# Reading a nanobody interface through its mutants

The target is a Bacteroidota HPr-rel-A system PqqD family protein, possibly one domain of it: MTRIKKNIAISDSGFVFDPGTGDSYSLNPTGLEIVQLIKSGKDFQQVLAEMSIKYEVDPESFERYYYDFTTTLKQLRLTESDGED

The starting binder is a 124-residue nanobody: EVQLVESGGGVVQPGRSLRLSCAASGFTFSSYRMHWVRQAPGKGLEWIGNIYNGGNINYNPSLKSLVTISRDDSTNTLYLQMNSLRAEDTAIYYCARGDDEKPIIFLPRDLDSWGKGTLVTVSS

Folding the sequences together gives this model.
């Protein structure tokens, strides 16, 4: 389960700041929606379900997108304890 | 060939306003997120903000009250309006192109095309 580090600042406009490293990032609209759902405690299936209400979503394509995105978050060290190589 | 050319820099007095322009060519401007970045003398790069191809705008929170970003897709031009300029706003100002397909990018390092910059000097 992916969890965003508690100290990461995320604006409603998609600006991301990590005060531990001083690094900044920008989320596109889809990335911001997914991150907000992850912060609220949603797992992949719950994120897929909510995105499918708003958008026409192919589940297989979305799963790949979600995995690539959460892997990127881990590589940027924006996630808790689930860090992978 | 992607080209981004900034203009509108110069010497201005503190408290004045300045509008910068960025002329884009060599790509479908209306399809890309566009960004402004600045670098003060002896400092690192500071992201100012971006504007999406749909018109949504994101600002660095520390600069939000000082700047306004806009775009004109009919002339392939990005704009930065700066108000109430201070000596600390002295910097080279760059426009840059983002990758709209990525859900997250590292700022400013992941921007894929950059202009050469325009110098703004705020001096009394």

Numbering runs sequentially along each chain and follows no antibody scheme. The target's site includes strand residues F15 and D23 to L27, loop residues S13 and N28, and a helical surface bearing Y65, F69, L73 and L76. The nanobody's CDR3 loop lies along the S24 to N28 stretch, while CDR2 meets the target around S13 and S26.

All structures and outcomes here come from computer prediction, and none has been measured at the bench. Each mutation is made in the binder, and each mutant is compared with its parent, the current lead.

## I104→L

I104 in CDR3 nestles among the target's Y25, L27, F69, L73 and L76. What happens with its isomer, leucine?

Prediction: Modelled binding is far weaker, so I104 stays. No reliable pose emerges. Both residues are hydrophobic, which suggests that this pocket is sensitive to where the side chain branches.

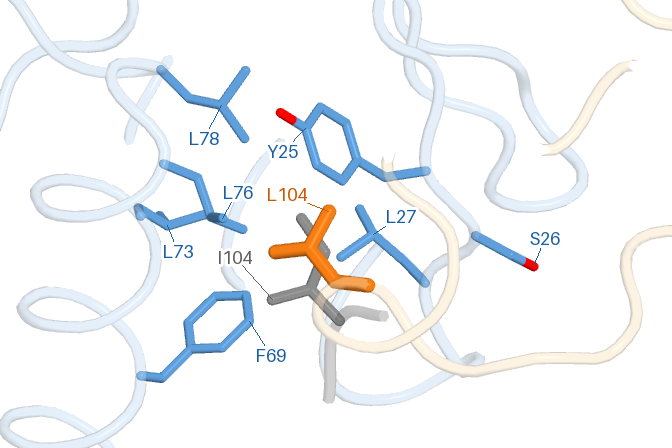
I104→L, with the old side chain gray, the new one orange, and target residues including Y25, L27 and F69 blue. The close-ups each come from a single predicted structure, whose polar contacts are dashed; the description keeps to bonds found in a majority of the models.

## G98→S

G98 in CDR3 makes no lasting contact with the target. Does a small polar side chain matter here?

Prediction: Predicted binding is stronger, and this mutant becomes the current lead. S98 has no lasting contact either, so contacts do not explain the gain. Serine may limit the loop's flexibility.

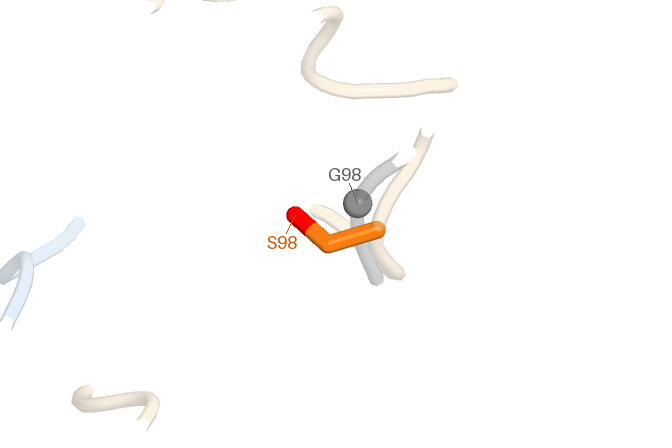
G98→S, with no target residue near enough to draw.

## N56→L

N56 in CDR2 has no consistent partner on the target. What does a hydrophobic leucine do in its place?

Prediction: The mutant is expected to bind much more weakly and is set aside. L56 and the binder's Y52 both gain contact with target S13. Those additions do not account for the loss, though leucine may suit this polar loop poorly.

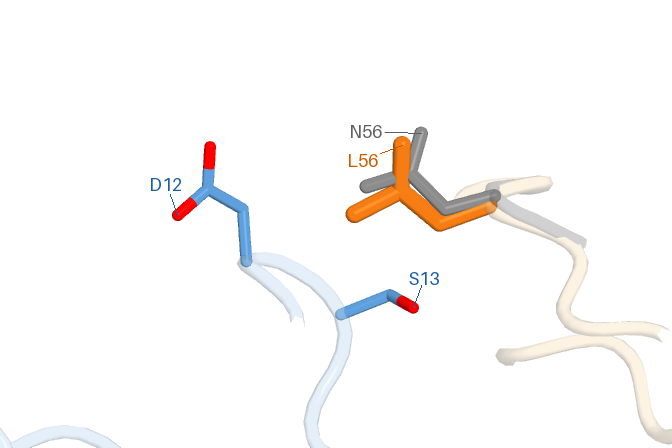
N56→L near target D12 and S13, with the old binder superposed on the new pose.

## L107→N

L107 in CDR3 rests against target F15, S24, Y25 and S26, and its backbone hydrogen-bonds to that of S24. How does the similarly sized asparagine fare?

Prediction: Computed binding weakens sharply, and L107 is kept. The binder cannot be placed with confidence. A polar amide probably makes a poor substitute for leucine beside the target's aromatic rings.

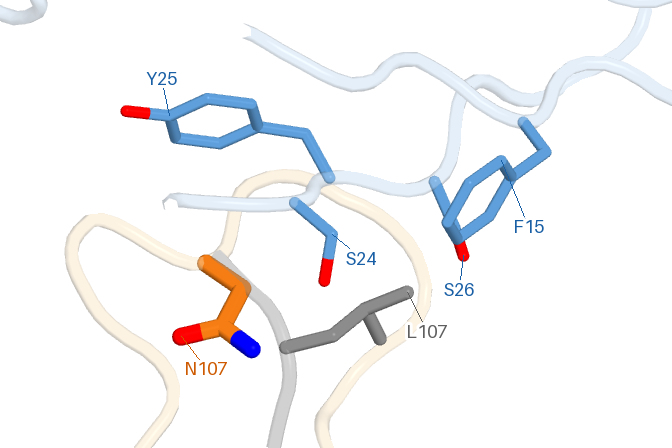
L107→N with target F15, S24, Y25 and S26.

## L107→V

Valine is hydrophobic like L107, but shorter. What follows when it takes over the position against target F15 and S24 to S26?

Prediction: Much weaker binding is predicted, leaving the current lead unchanged. The pose is again uncertain. Hydrophobicity alone seems insufficient, and leucine's reach may be needed to cover this surface.

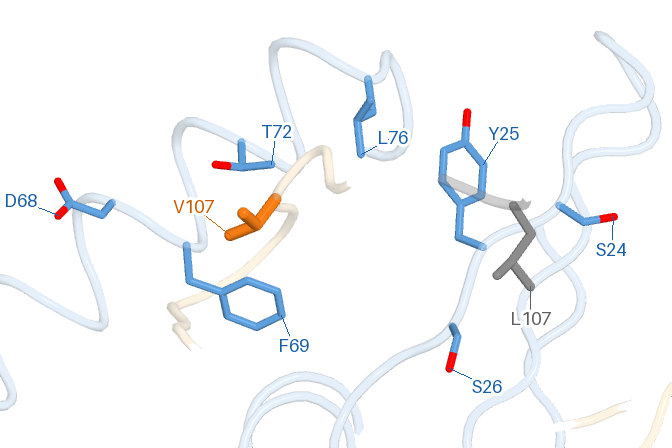
L107→V superposed on the earlier pose, with target residues including S24, Y25 and F69.

## P103→D

P103 in CDR3 leans on target Y65 and F69 and shares a backbone hydrogen bond with N28. What is the effect of aspartate?

Prediction: P103 stays, because predicted binding is far weaker. No dependable complex is found. A likely cause is the cost of stripping water from a charged group beside aromatic side chains.

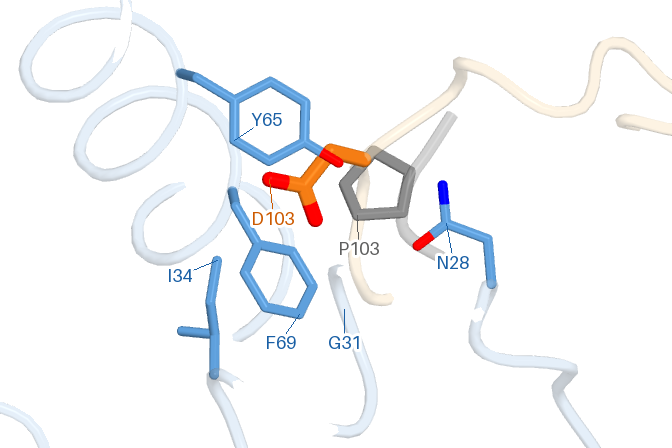
P103→D superposed on the earlier pose, near target N28, Y65 and F69.

## N58→H

N58 in CDR2 lies against target S13, G14 and F15, hydrogen-bonding to S13 and to the backbone of the other two. How does histidine compare?

Prediction: Binding is modelled as much weaker, and N58 remains. H58 hydrogen-bonds to target S11 and S13 and still touches F15, but the backbone bonds disappear. The compact amide probably matches that backbone in a way the ring cannot.

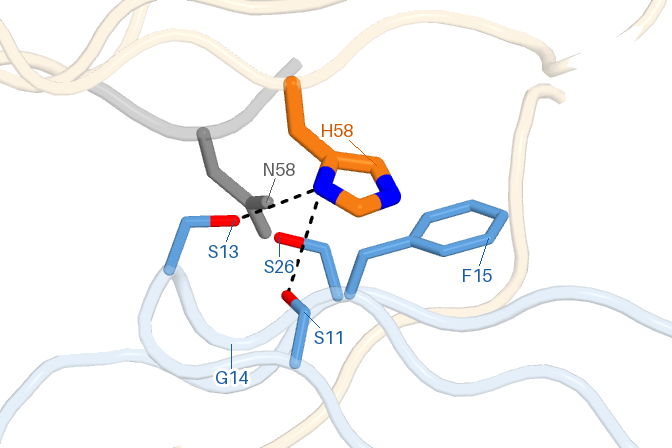
N58→H with target S11, S13, G14 and F15.

## I104→H

I104 occupies the pocket lined by target Y25, L27, F69, L73 and L76. What does a histidine ring do there?

Prediction: Expected binding falls steeply, so isoleucine is retained. The mutant has no trustworthy pose. A flat, polar ring likely mismatches both the shape and the oily character of the pocket.

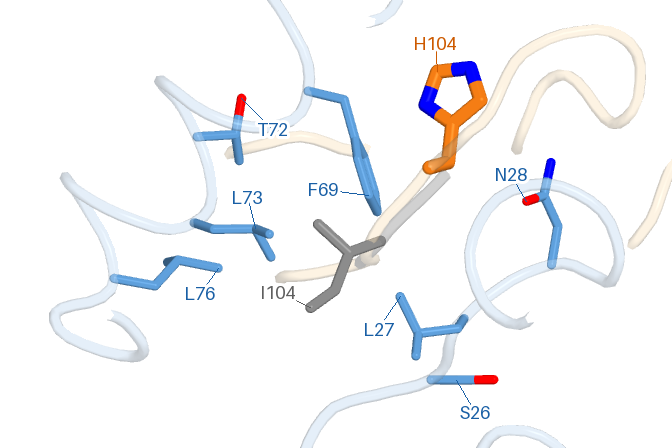
I104→H among target L27, F69, L73 and L76.

## Y59→N

Y59 in CDR2 only grazes target S13 and F15. Does swapping its ring for a small amide make a difference?

Prediction: Stronger binding is predicted, and N59 joins S98 in the current lead. Asparagine brushes the same residues just as lightly, so the contacts leave the improvement unexplained.

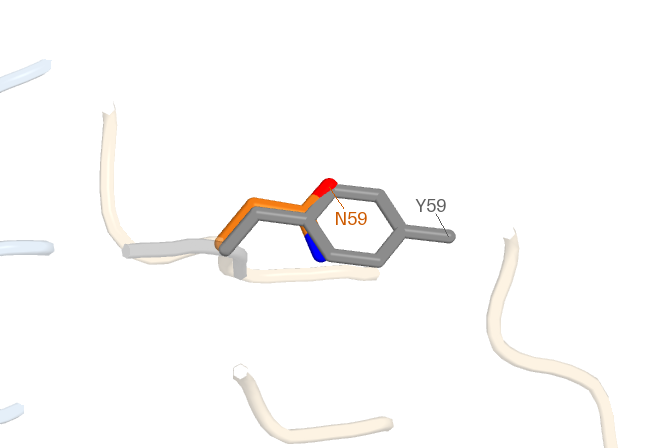
Y59→N, with no target residue within drawing range.

## R33→Y

R33 in CDR1 hydrogen-bonds to the side chain and backbone of target S26 and touches N28. What changes with tyrosine?

Prediction: The mutant's computed binding is weaker, and R33 is kept. Y33 still meets target N28 but forms neither bond to S26, while the binder's Y52 loses its hold on target L27 and N28. The rigid ring may disturb neighbors that flexible arginine accommodates.

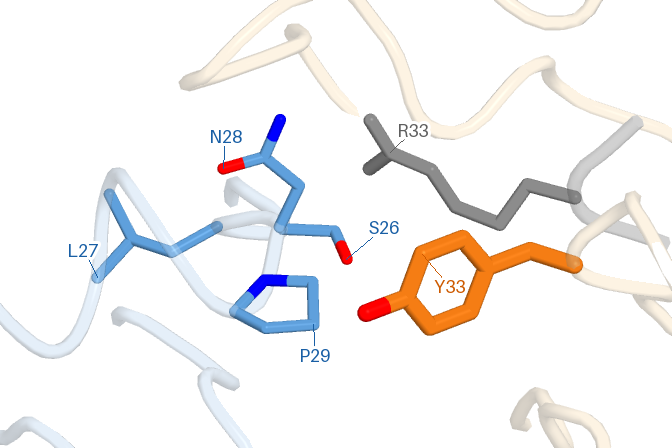
R33→Y beside target S26, L27, N28 and P29.

## N50→Y

N50 in CDR2 hydrogen-bonds to target S26. How does tyrosine, a larger hydrogen-bonding residue, perform?

Prediction: Predicted binding is far weaker, so N50 stays. Y50 bonds to and touches target S26 and reaches the S13 backbone. However, binder R33 and N58 lose their bonds to the backbone of target S26 and G14, respectively, and binder Y52 no longer rests on L27. The added bulk appears to disrupt the surrounding network.

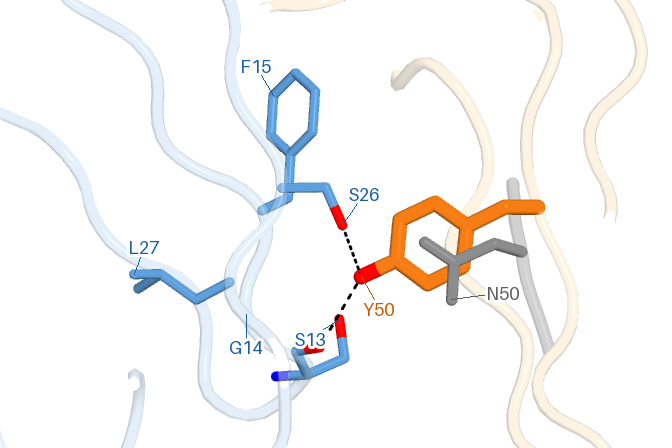
N50→Y with target S13, G14, S26 and L27.

## Y52→G

Y52 in CDR2 hydrogen-bonds to target S26 and the L27 backbone, and lies against L27, N28 and P29. What happens when its side chain is removed?

Prediction: Modelled binding becomes far stronger, and G52 enters the current lead alongside N59 and S98. Glycine makes no stable contact, and binder R33 loses its bond to the target's S26 backbone. Lost contacts cannot explain the gain; perhaps removing the ring relieves crowding or lets CDR2 settle differently.

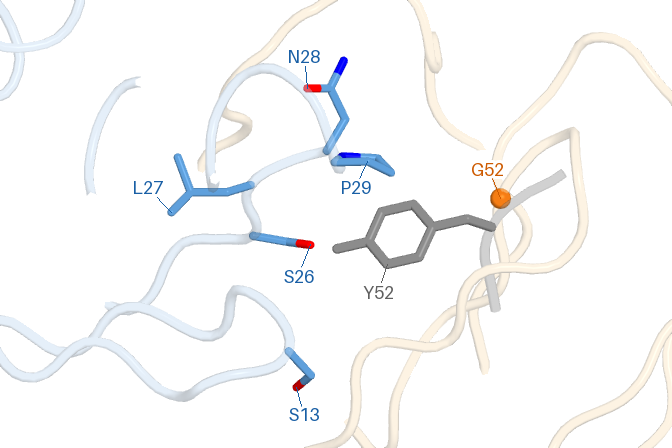
Y52→G near target S26, L27, N28 and P29.

## I104→Y

I104 still contacts target Y25, L27, F69, L73 and L76. How does tyrosine suit this partly aromatic pocket?

Prediction: The mutant is predicted to bind far more weakly and is dropped. Of those partners, Y104 keeps only F69. The ring is probably too large to sit where isoleucine does.

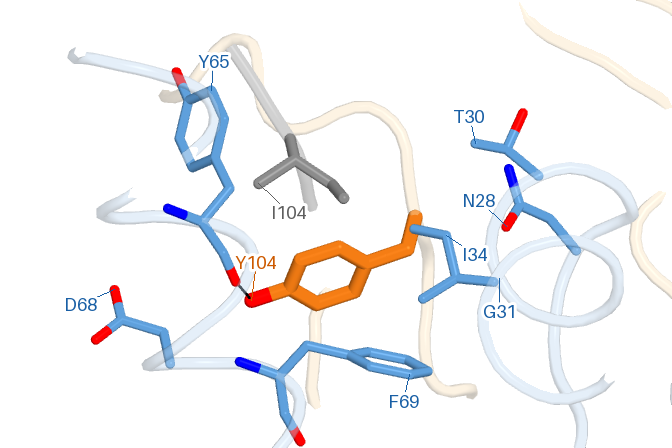
I104→Y near target Y65, D68 and F69, with the old binder superposed on the new pose.

## L107→Q

L107 covers target F15 and S24 to S26 while pairing with the S24 backbone. What does the longer, polar glutamine bring?

Prediction: Computed binding is much weaker, so leucine remains. Q107 touches only target Y25, without the backbone bond, and binder N58 loses its packing against target F15 and its bond to S26. This position seems to need a nonpolar tip as well as reach.

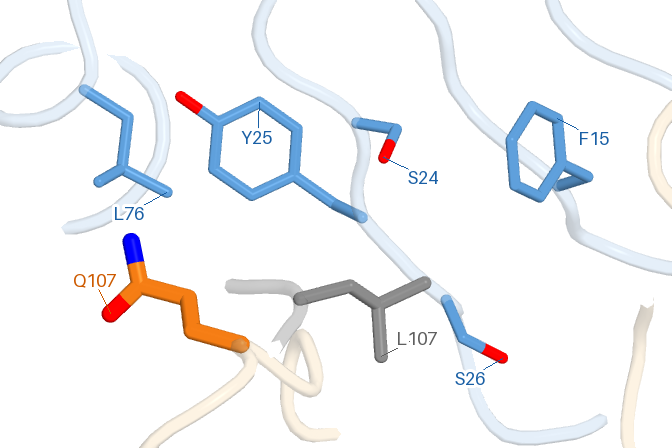
L107→Q with target F15, S24, Y25 and S26.

## P103→L

P103 contacts target Y65 and F69 and bonds to the N28 backbone. What results from trading its ring for leucine?

Prediction: Predicted binding is about the same, and the current lead keeps proline. L103 preserves the backbone bond and the F69 contact, exchanging target Y65 for T30 and G31. Proline's ring thus appears dispensable when another nonpolar group takes its place.

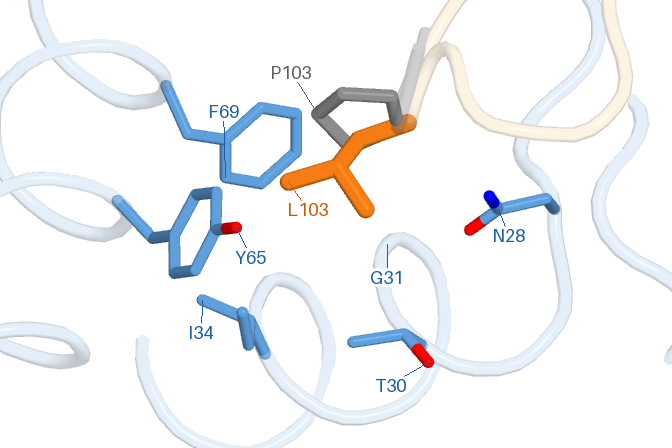
P103→L with target N28, T30, G31, Y65 and F69.

## R33→E

In the current lead, R33 only skims target N28 and P29. Does reversing its charge matter?

Prediction: Far weaker binding is expected, and arginine stays. E33 gains a hydrogen bond to target S26, while binder N50 loses its own. Binder N56 also leaves target P29, and N58 loses its bond to the target's G14 backbone. Glutamate may compete for S26 and displace CDR2.

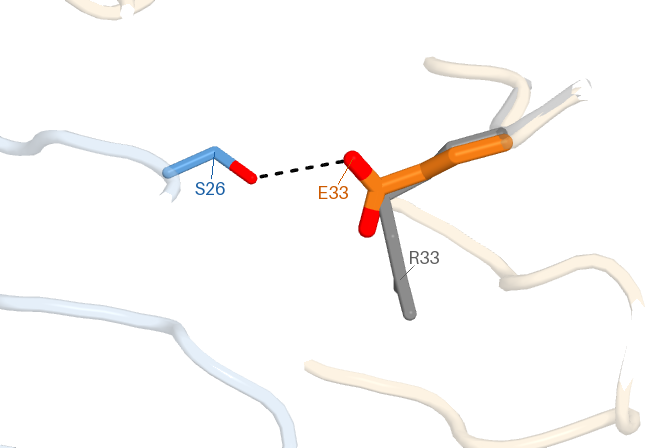
R33→E beside target S26, with the old binder superposed on the new pose.

## P103→E

P103 sits against target Y65 and F69, with its backbone bonded to N28. How does the long, acidic glutamate fare?

Prediction: Modelled binding is much weaker, and P103 is retained. No convincing pose results. Since aspartate behaves similarly and leucine is tolerated, negative charge is the likely problem.

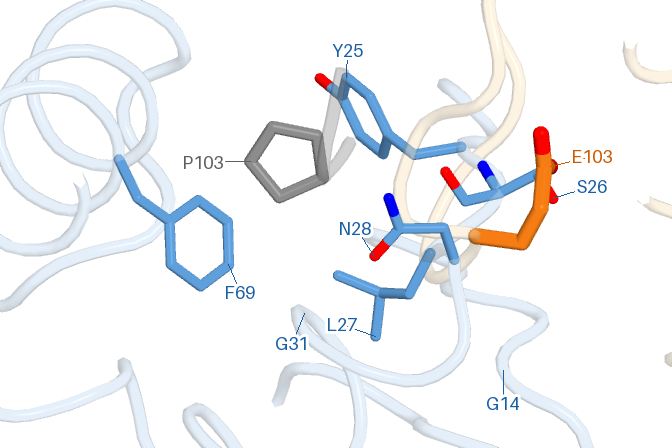
P103→E superposed on the earlier pose, with target residues including N28, G31 and F69.

## Y52→G/Y59→N/G98→S

The best design overall carries these three mutations. Its interface is confidently modelled, and its predicted binding is far stronger than that of the starting nanobody.

Its sequence is: EVQLVESGGGVVQPGRSLRLSCAASGFTFSSYRMHWVRQAPGKGLEWIGNIGNGGNINNNPSLKSLVTISRDDSTNTLYLQMNSLRAEDTAIYYCARSDDEKPIIFLPRDLDSWGKGTLVTVSS

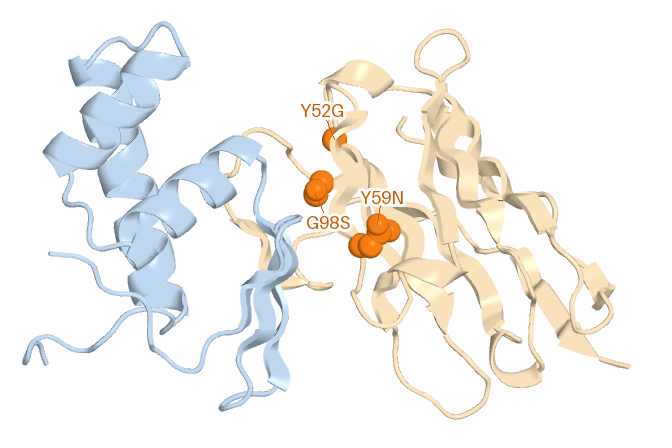
The final complex, with the target pale blue, the binder pale orange, and Y52→G/Y59→N/G98→S marked by orange spheres.

## What this target wants from a binder

The predictions favor a CDR3 whose backbone pairs with the target's, joining binder P103, I105 and L107 to target N28, S26 and S24. Nonpolar side chains flank this pairing: isoleucine at 104 for the pocket between strand and helix, leucine at 107 against target F15 and Y25, and proline or leucine at 103 beside target F69. Binder F106 also meets target D23 and Y25, and framework residues W47 and P61 meet F15, though no mutant tests them.

In CDR2, the predictions prefer compact asparagines at 50 and 58, which hydrogen-bond to target S26 and the S13 to F15 stretch, with binder N56 and R33 retained nearby. They also favor G52, N59 and S98 in the binder, although these make little or no direct contact.

The changes to avoid, by these predictions, are acidic residues at 103, reshaped side chains at 104, shorter or polar ones at 107, rings at 50 or 58, leucine at 56, and tyrosine or glutamate at 33. A new contact is a poor guide on its own, especially when neighboring residues lose theirs.